Scientist: The target is a bacterial flavin-nucleotide-binding protein, with this sequence: MTAHSEPGPGLAGESACPTRRSRIRRHPERDAIERAAPILSEGLVAHVGFVEDGQPFVIPLGYQFNPAEPDRLYLHGSTASRALQHVASGAPVSIAVTLADGLVYSRTAMYHSMNYRSVVLFGRGRRVTDPEMQLKVYRGMVSRYFPGRTAGRDYSEPTAEHLEATLLVEVRIEEWSAKQREGGPLGPTDADRGAGGTCGVVRL

The starting minibinder is: HPLPHATLRLIGGKSIDLPEGKEASQIVGALEVVAVLNENDKIEARVFRRSNPRDRPLLDLIGGLDDVASLVRQVLRSN

Structure prediction before any mutation:
């Protein structure tokens, strides 16, 4: 279930990656985790997809991810949020996290593109009610979004009332898929240093 | 002796005069613009953040003078 960025024409149906039989145990899930974890660690917005009564929804949310526990991801919001209540019920969810890295200018319209790193995850959520776990997740979230901030020194921990008003959902991840593009334009004249027009890369 | 063959106009009244084949640069605030007029009369330009000078450029383009200048100015104004 692995998805890779597809480069332009010429990506081969190459033979399988060579392995040393005596040393290699195939762990497709672990390999997918290794590609996804850096993207999840850097990302800030999760687009959370689910279906309720046949209607698809996509809700953007902040999230917590710890690469030391790569099979789970945390969402939070108001206990009044019907979307988070639905996710907490254990319904299937999909989650996309995308990093937009650059704009790729080409001398040919169809070869304009974007450099990006993207993850799609699939899993199911449940509510987290243990106060110690909630505090751990919230500390991790502040640290990830605001590097260098320390609870007690720079900000106060949540009160019991804050924890009661917040729905914290653990999504246990069942499948990982990562895709990316990097590099310059691949249009027909983009390698020609003398051709008319302009091409190259502008980072975001 | 070489003569200027192009002038890359930046922002704030700053510019780079580009004789053919010679790289030139100009500092604009926190950024540095490096450019050359190549042997095909195209501008090759890169923009770097001075606080992180060993890394990938914010812009790396080849094209005509006006298009490259426009995109360079956009990057300079946005950073």
């Amino acid at each position: 279930m692995t998805a890779h960025s597809e480069p332009g024409p010429g990506l081969a149906g190459e033979s399988a990656c060579p392995t040393r039989r005596s040393r290699i145990r195939r762990h497709p899930e672990r390999d997918a985790i290794e590609r996804a974890a850096p993207i999840l660690s850097e990302g800030l917005v999760a687009h959370v997809g689910f279906v309720e009564d046949g209607q698809p929804f996509v809700i953007p949310l902040g999230y917590q991810f710890n690469p030391a526990e790569p099979d789970r991801l945390y969402l939070h919001g108001s206990t009044a949020s019907r979307a988070l209540q639905h996710v907490a019920s254990g319904a299937p969810v999909s989650i996309a996290v995308t990093l937009a890295d650059g704009l790729v200018y080409s001398r040919t319209a169809m070869y304009h593109s974007m450099n990006y790193r993207s993850v799609v995850l699939f899993g199911r959520g449940r509510r987290v009610t243990d106060p110690e776990m909630q505090l751990k997740v919230y500390r991790g979230m502040v640290s990830r979004y605001f590097p260098g901030r320390t609870a007690g020194r720079d900000y106060s921990e949540p009160t019991a009332e804050h924890l009661e008003a917040t729905l914290l959902v653990e999504v246990r991840i069942e499948e990982w898929s990562a895709k990316q593009r990097e590099g310059g334009p691949l249009g027909p004249t983009d390698a020609d240093r003398g051709a008319g027009g302009t091409c190259g890369v502008v980072r975001l | 002796h070489p003569l200027p063959h192009a002038t890359l106009r930046l922002i704030g009244g700053k510019s780079i005069d580009l004789p053919e084949g010679k790289e030139a640069s100009q500092i604009v605030g926190a950024l540095e613009v490096v450019a050359v007029l190549n042997e095909n009369d195209k501008i090759e330009a890169r923009v770097f953040r001075r606080s992180n000078p060993r890394d990938r450029p914010l812009l790396d383009l080849i094209g005509g003078l006006d298009d490259v200048a426009s995109l360079v100015r956009q990057v300079l104004r946005s950073n």

Colleague: Every structure and every change in binding discussed here is computed rather than measured.

Scientist: What does L61Y do, in the binder's sixth strand?

Colleague: The modelled interaction gets weaker. L61 rests against target G200 and V202, whereas the mutant cannot be placed reliably on the target. A rigid aromatic ring may fit poorly so close to the target's strand. The starting design remains the parent.

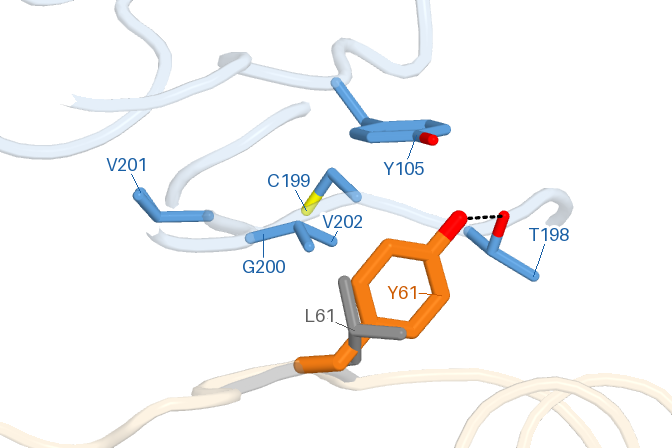
L61Y, with the old side chain in gray, the new one in orange, and target residues including Y105, G200 and V202 in blue. These views use one predicted model apiece and draw its polar contacts as dashes; the text follows the consensus of the predictions, so the two can differ.

Scientist: What about R56W+D67H, in a binder loop and the first helix?

Colleague: That pair is expected to hurt. In the parent, R56 hydrogen-bonds to target R203 through backbone, and D67 hydrogen-bonds to target T198. Bulky rings could disturb either site, but the mutant's position is uncertain and the effects cannot be separated.

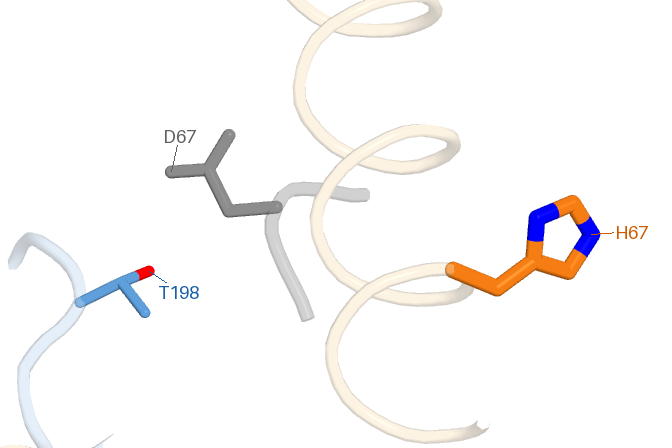
D67H beside target T198, with the mutant laid onto the parent's pose.

Scientist: And R56Y alone?

Colleague: It is predicted to be deleterious. R56 lies against target R203, so removing its positive charge should relieve some repulsion. Perhaps tyrosine fails to preserve the loop's fit and hydrogen bond, though there is no dependable bound structure to show this.

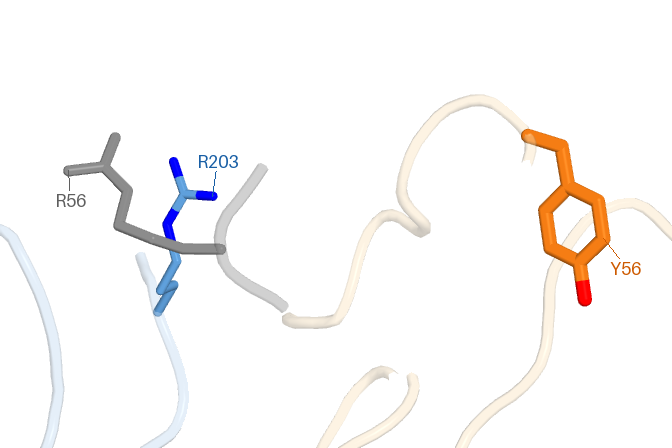
R56Y near target R203, superimposed on the parent's pose.

Scientist: How does P57K+I62E+D67L fare, spanning that loop, the strand and the helix?

Colleague: It weakens the modelled interaction and leaves the binding mode unresolved. P57 only grazes target R203, and lysine would bring another positive charge nearby. I62 leans on target R193 and pairs backbones with target C199, and glutamate removes its hydrophobic surface. Leucine cannot replace the hydrogen bond from D67 to target T198. Any of these could contribute, and none is kept.

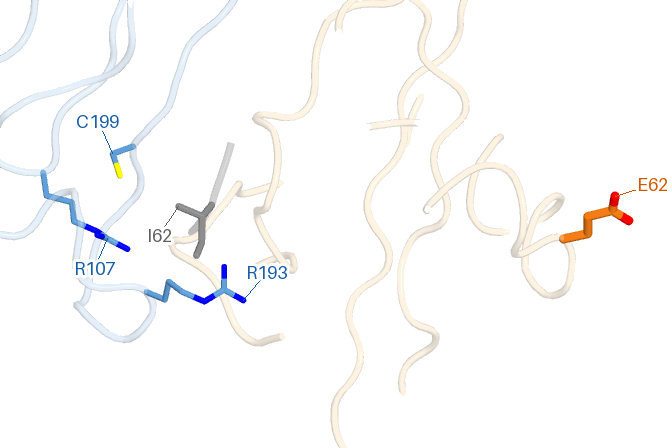
I62E with target R107, R193 and C199, overlaid on the parent's pose.

Scientist: What happens with D60Y, in the sixth strand?

Colleague: The modelled interaction gets much stronger, and this mutant becomes the parent. Position 60 keeps its backbone hydrogen bond to target V201, and tyrosine adds side-chain contact with that valine. Elsewhere, binder E39 gains a salt bridge to target R193. The benefit could come from the added packing, from removing a charge beside a nonpolar residue, or from tyrosine's greater preference for strands compared with aspartate.

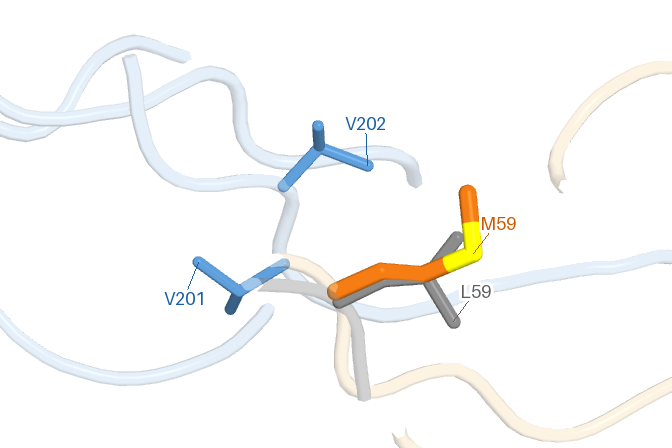
L59M from the separate mutant L59M+D67S+V68D, with target V201 and V202.

Scientist: Going back a step, that triple precedes D60Y. How does L59M+D67S+V68D compare with the starting design?

Colleague: It is expected to hurt, and no trustworthy complex emerges. On the strand, L59 contacts target V202. In the helix, D67 bonds to target T198 while V68 just brushes it. Serine may be too short for that bond, and aspartate may unsettle the helix, but no substitution is isolated. The parent carries only D60Y.

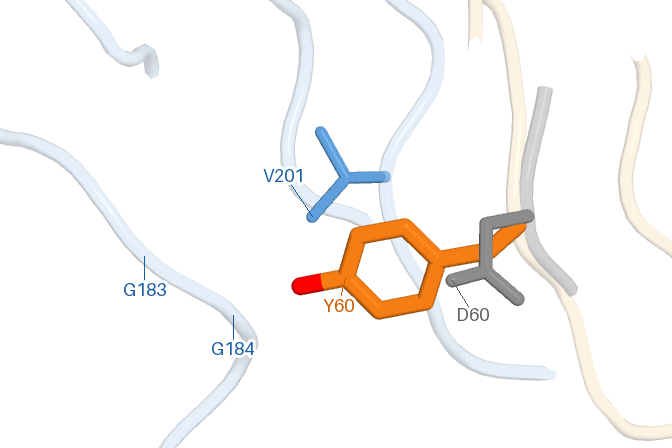
D60Y with target G183, G184 and V201.

Scientist: On that parent, what does N52E+L61M do?

Colleague: It is predicted to be beneficial, and both substitutions carry forward. Loop residue N52 has no lasting target contact, whereas E52 forms a salt bridge with target R203. L61 touches target G200 in this parent, while the flexible methionine also reaches Y105, T198 and C199. Binder R56 and L58 gain contacts with R203 too, although binder R49 brings a like charge close. Both substitutions plausibly contribute.

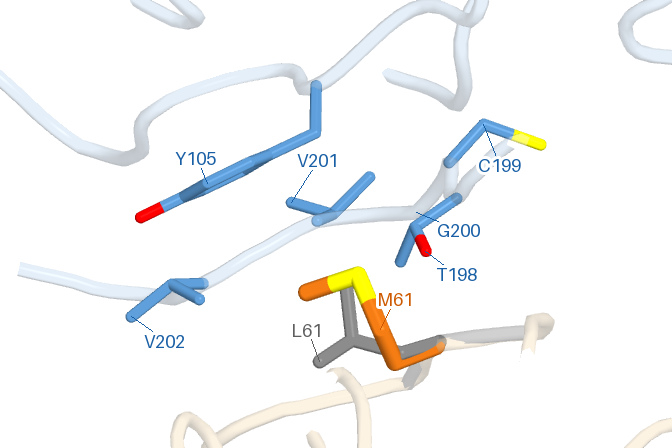
L61M among target residues including Y105, T198, C199 and G200.

Scientist: And E52N+L58V+M61F?

Colleague: The modelled interaction becomes far weaker, with no well-defined docking. N52 gives up the salt bridge to target R203. L58 pairs backbones with that arginine and lies against it, which the shorter valine may do less well. Phenylalanine at 61 echoes the earlier tyrosine, suggesting that rings suit this spot poorly, though it cannot take the blame alone.

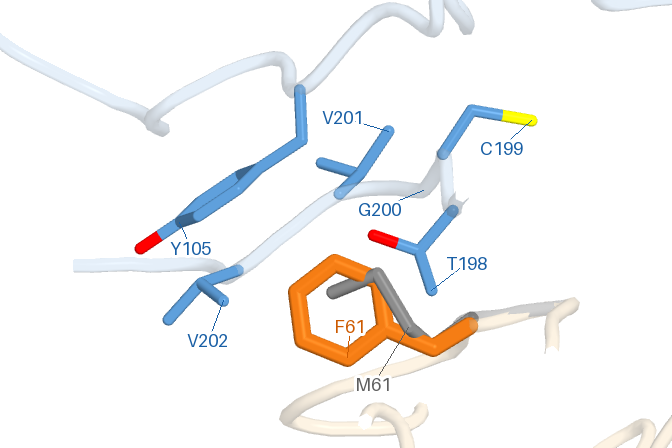
M61F with target Y105 and the stretch from T198 to V202.

Scientist: What is the prediction for N40Y+R56D+Y60S?

Colleague: This combination is expected to help, and it becomes the parent. In a binder loop, N40 touches target G194, and tyrosine extends that contact to R193. D56 replaces the repulsion with target R203 by a salt bridge and retains the backbone hydrogen bond. S60 loses tyrosine's contacts with target G200 and V201, apart from the backbone pairing with V201. The charge reversal is an attractive explanation, but it is not isolated. The ring at 60 is at least dispensable in this setting.

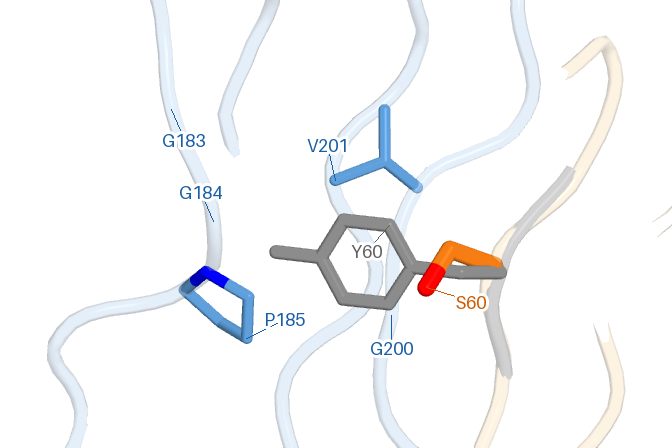
Y60S with target G183, G184, P185, G200 and V201.

Scientist: How about E44D+R49E, both in the binder's fifth strand?

Colleague: It is predicted to be strongly deleterious, and the binder's placement becomes unreliable. E44 forms a salt bridge with target R193, which the shorter aspartate may struggle to reach. R49 sits near target R203, so glutamate looks sensible on charge alone, but any benefit fails to rescue the pair.

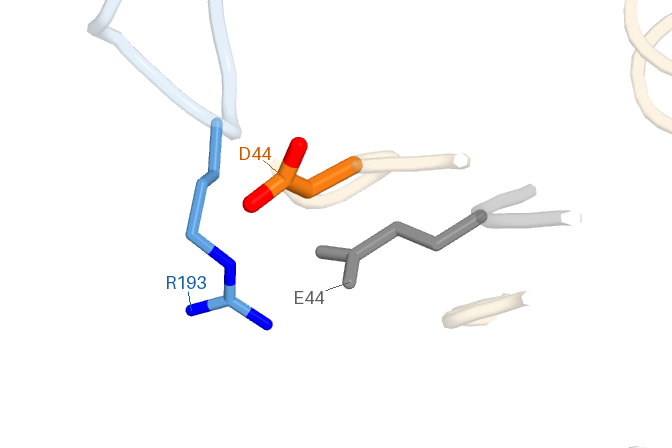
E44D near target R193, with the mutant set onto the parent's pose.

Scientist: What does I27V do, in the third strand?

Colleague: It is predicted to be neutral. Neither isoleucine nor valine makes a persistent target contact, and both are branched hydrophobic residues that suit strands. Losing a carbon seems tolerated, and the parent keeps I27.

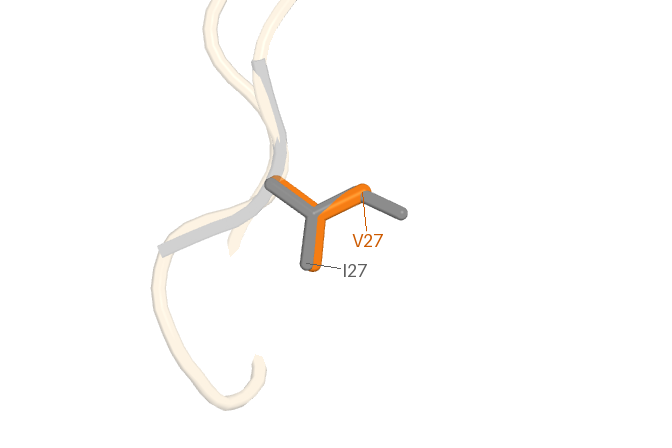
I27V, with no target residue close enough to be drawn.

Scientist: And G63L, in the sixth strand?

Colleague: That is expected to hurt badly. G63 makes only glancing contact with target G197 and T198, and the leucine mutant has no convincing bound arrangement. There may be no room for a large side chain, or the backbone may need a shape that glycine adopts more easily.

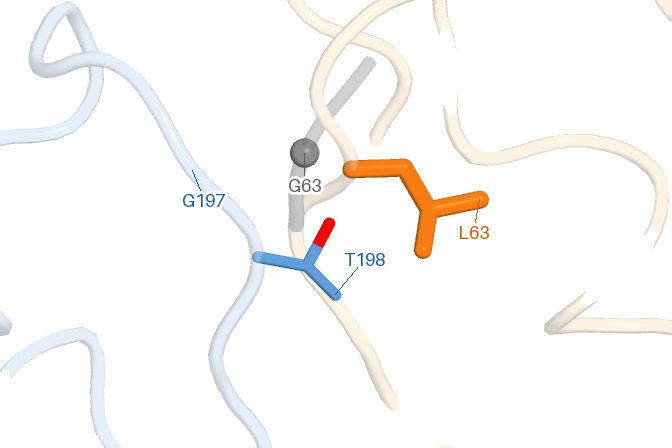
G63L next to target G197 and T198.

Scientist: What about E44L by itself?

Colleague: The modelled interaction weakens sharply. Leucine cannot form the salt bridge that E44 makes with target R193, and the mutant's docking is uncertain. This isolates position 44 as important. Together with the aspartate mutant, it suggests that both charge and reach matter.

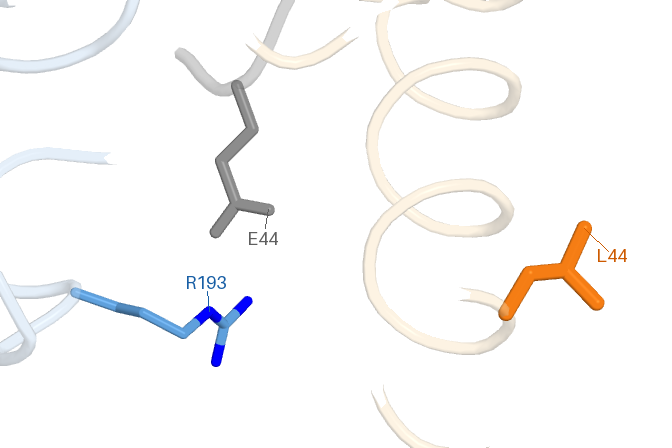
E44L beside target R193, superimposed on the parent's pose.

Scientist: How does L59A+I62Q turn out?

Colleague: It is predicted to be highly deleterious. A59 still touches target V202, and Q62 keeps its contact and backbone pairing with target C199, but loses isoleucine's contact with R193. Binder L58 no longer rests against target R203, and M61 loses target Y105 and T198. New contacts from binder L71 and V75 to V202 do not compensate. Removing hydrophobic bulk seems to loosen the fit along the strand.

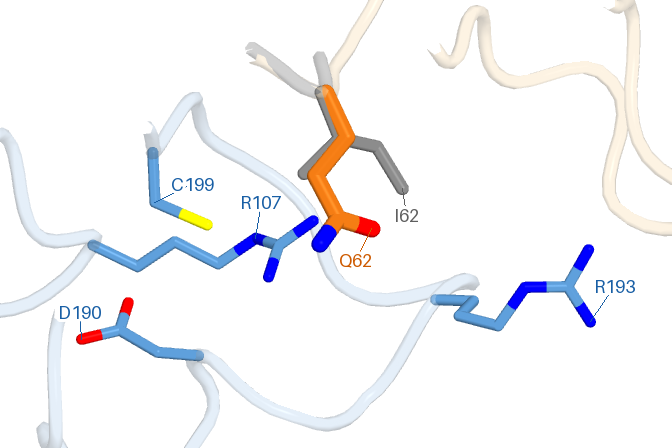
I62Q with target R107, D190, R193 and C199.

Scientist: And K42L+S60D+L71I, in the two strands and the helix?

Colleague: The modelled interaction gets weaker. Each position keeps its target partner: 42 with G194, 60 with V201, and 71 with Y105. Binder M61 trades target T198 for V201, and binder V75 gains target V202. These contacts explain little. Restoring aspartate at 60 is a reasonable suspect, given the effect of D60Y alone.

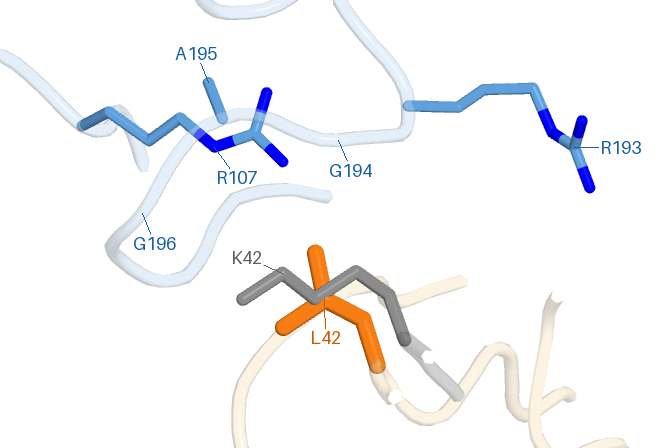
K42L with target R107 and the loop from R193 to G196.

Scientist: What comes of R49Y+L58I?

Colleague: It is expected to hurt greatly, and the complex is poorly defined. Tyrosine removes the like charge near target R203, while isoleucine changes the shape of the residue lying against that arginine. Both mutants with branching next to the backbone at 58 fare badly, but so do both that replace R49. Neither position is varied alone, so the cause stays open.

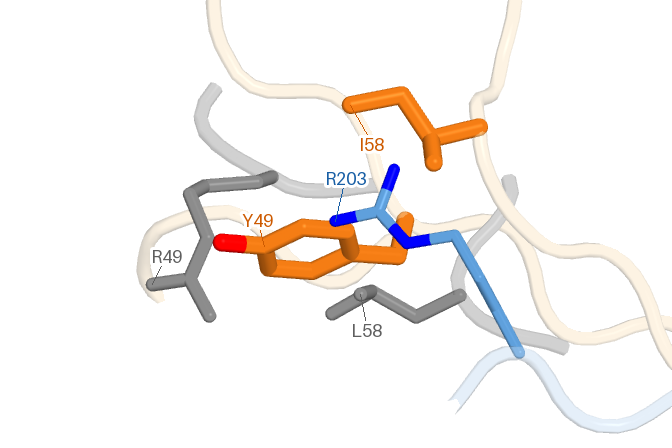
L58I and R49Y around target R203, overlaid on the parent's pose.

Scientist: What about Y40R?

Colleague: The modelled interaction is essentially unchanged. Arginine keeps the contact with target G194 and exchanges tyrosine's packing against R193 for a salt bridge with target D192. The trade appears roughly even, and Y40 stays.

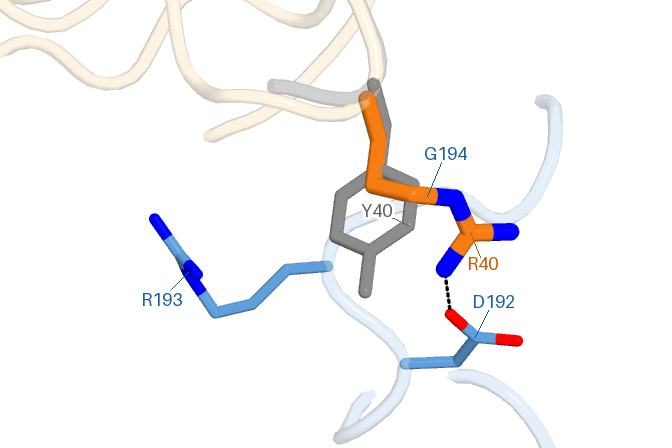
Y40R with target D192, R193 and G194.

Scientist: Which design ranks highest overall?

Colleague: The one carrying N40Y+N52E+R56D+D60S+L61M. Its predicted binding is far stronger than the starting design's, and its interface is modelled with confidence. Its sequence is: HPLPHATLRLIGGKSIDLPEGKEASQIVGALEVVAVLNEYDKIEARVFRRSEPRDDPLLSMIGGLDDVASLVRQVLRSN

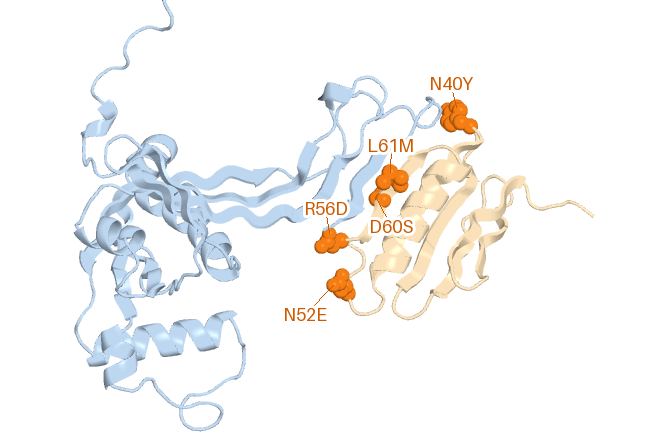
The whole final complex, with the target in pale blue, the binder in pale orange, and side chains that differ from the start as orange spheres.

Scientist: So what does this target want from a binder?

Colleague: The predictions favor a strand whose positions 58, 60 and 62 pair backbones with target R203, V201 and C199. Around that pairing they favor hydrophobic side chains: leucines at 58 and 59, flexible methionine at 61 and isoleucine at 62. Position 60 accepts tyrosine or, in combination, serine. From the helix, D67 bonds to target T198 and L71 meets target Y105.

They also favor acidic residues around the target's arginines, with E39 and E44 facing R193, and E52 and D56 facing R203. Position 40 takes tyrosine or arginine about equally well.

They disfavor aspartate at 60, aromatic rings at 56 or 61, leucine in place of G63, and loss of glutamate at 44. Replacing R49, L58, L59 or I62 also looks risky, although that evidence comes only from combined substitutions.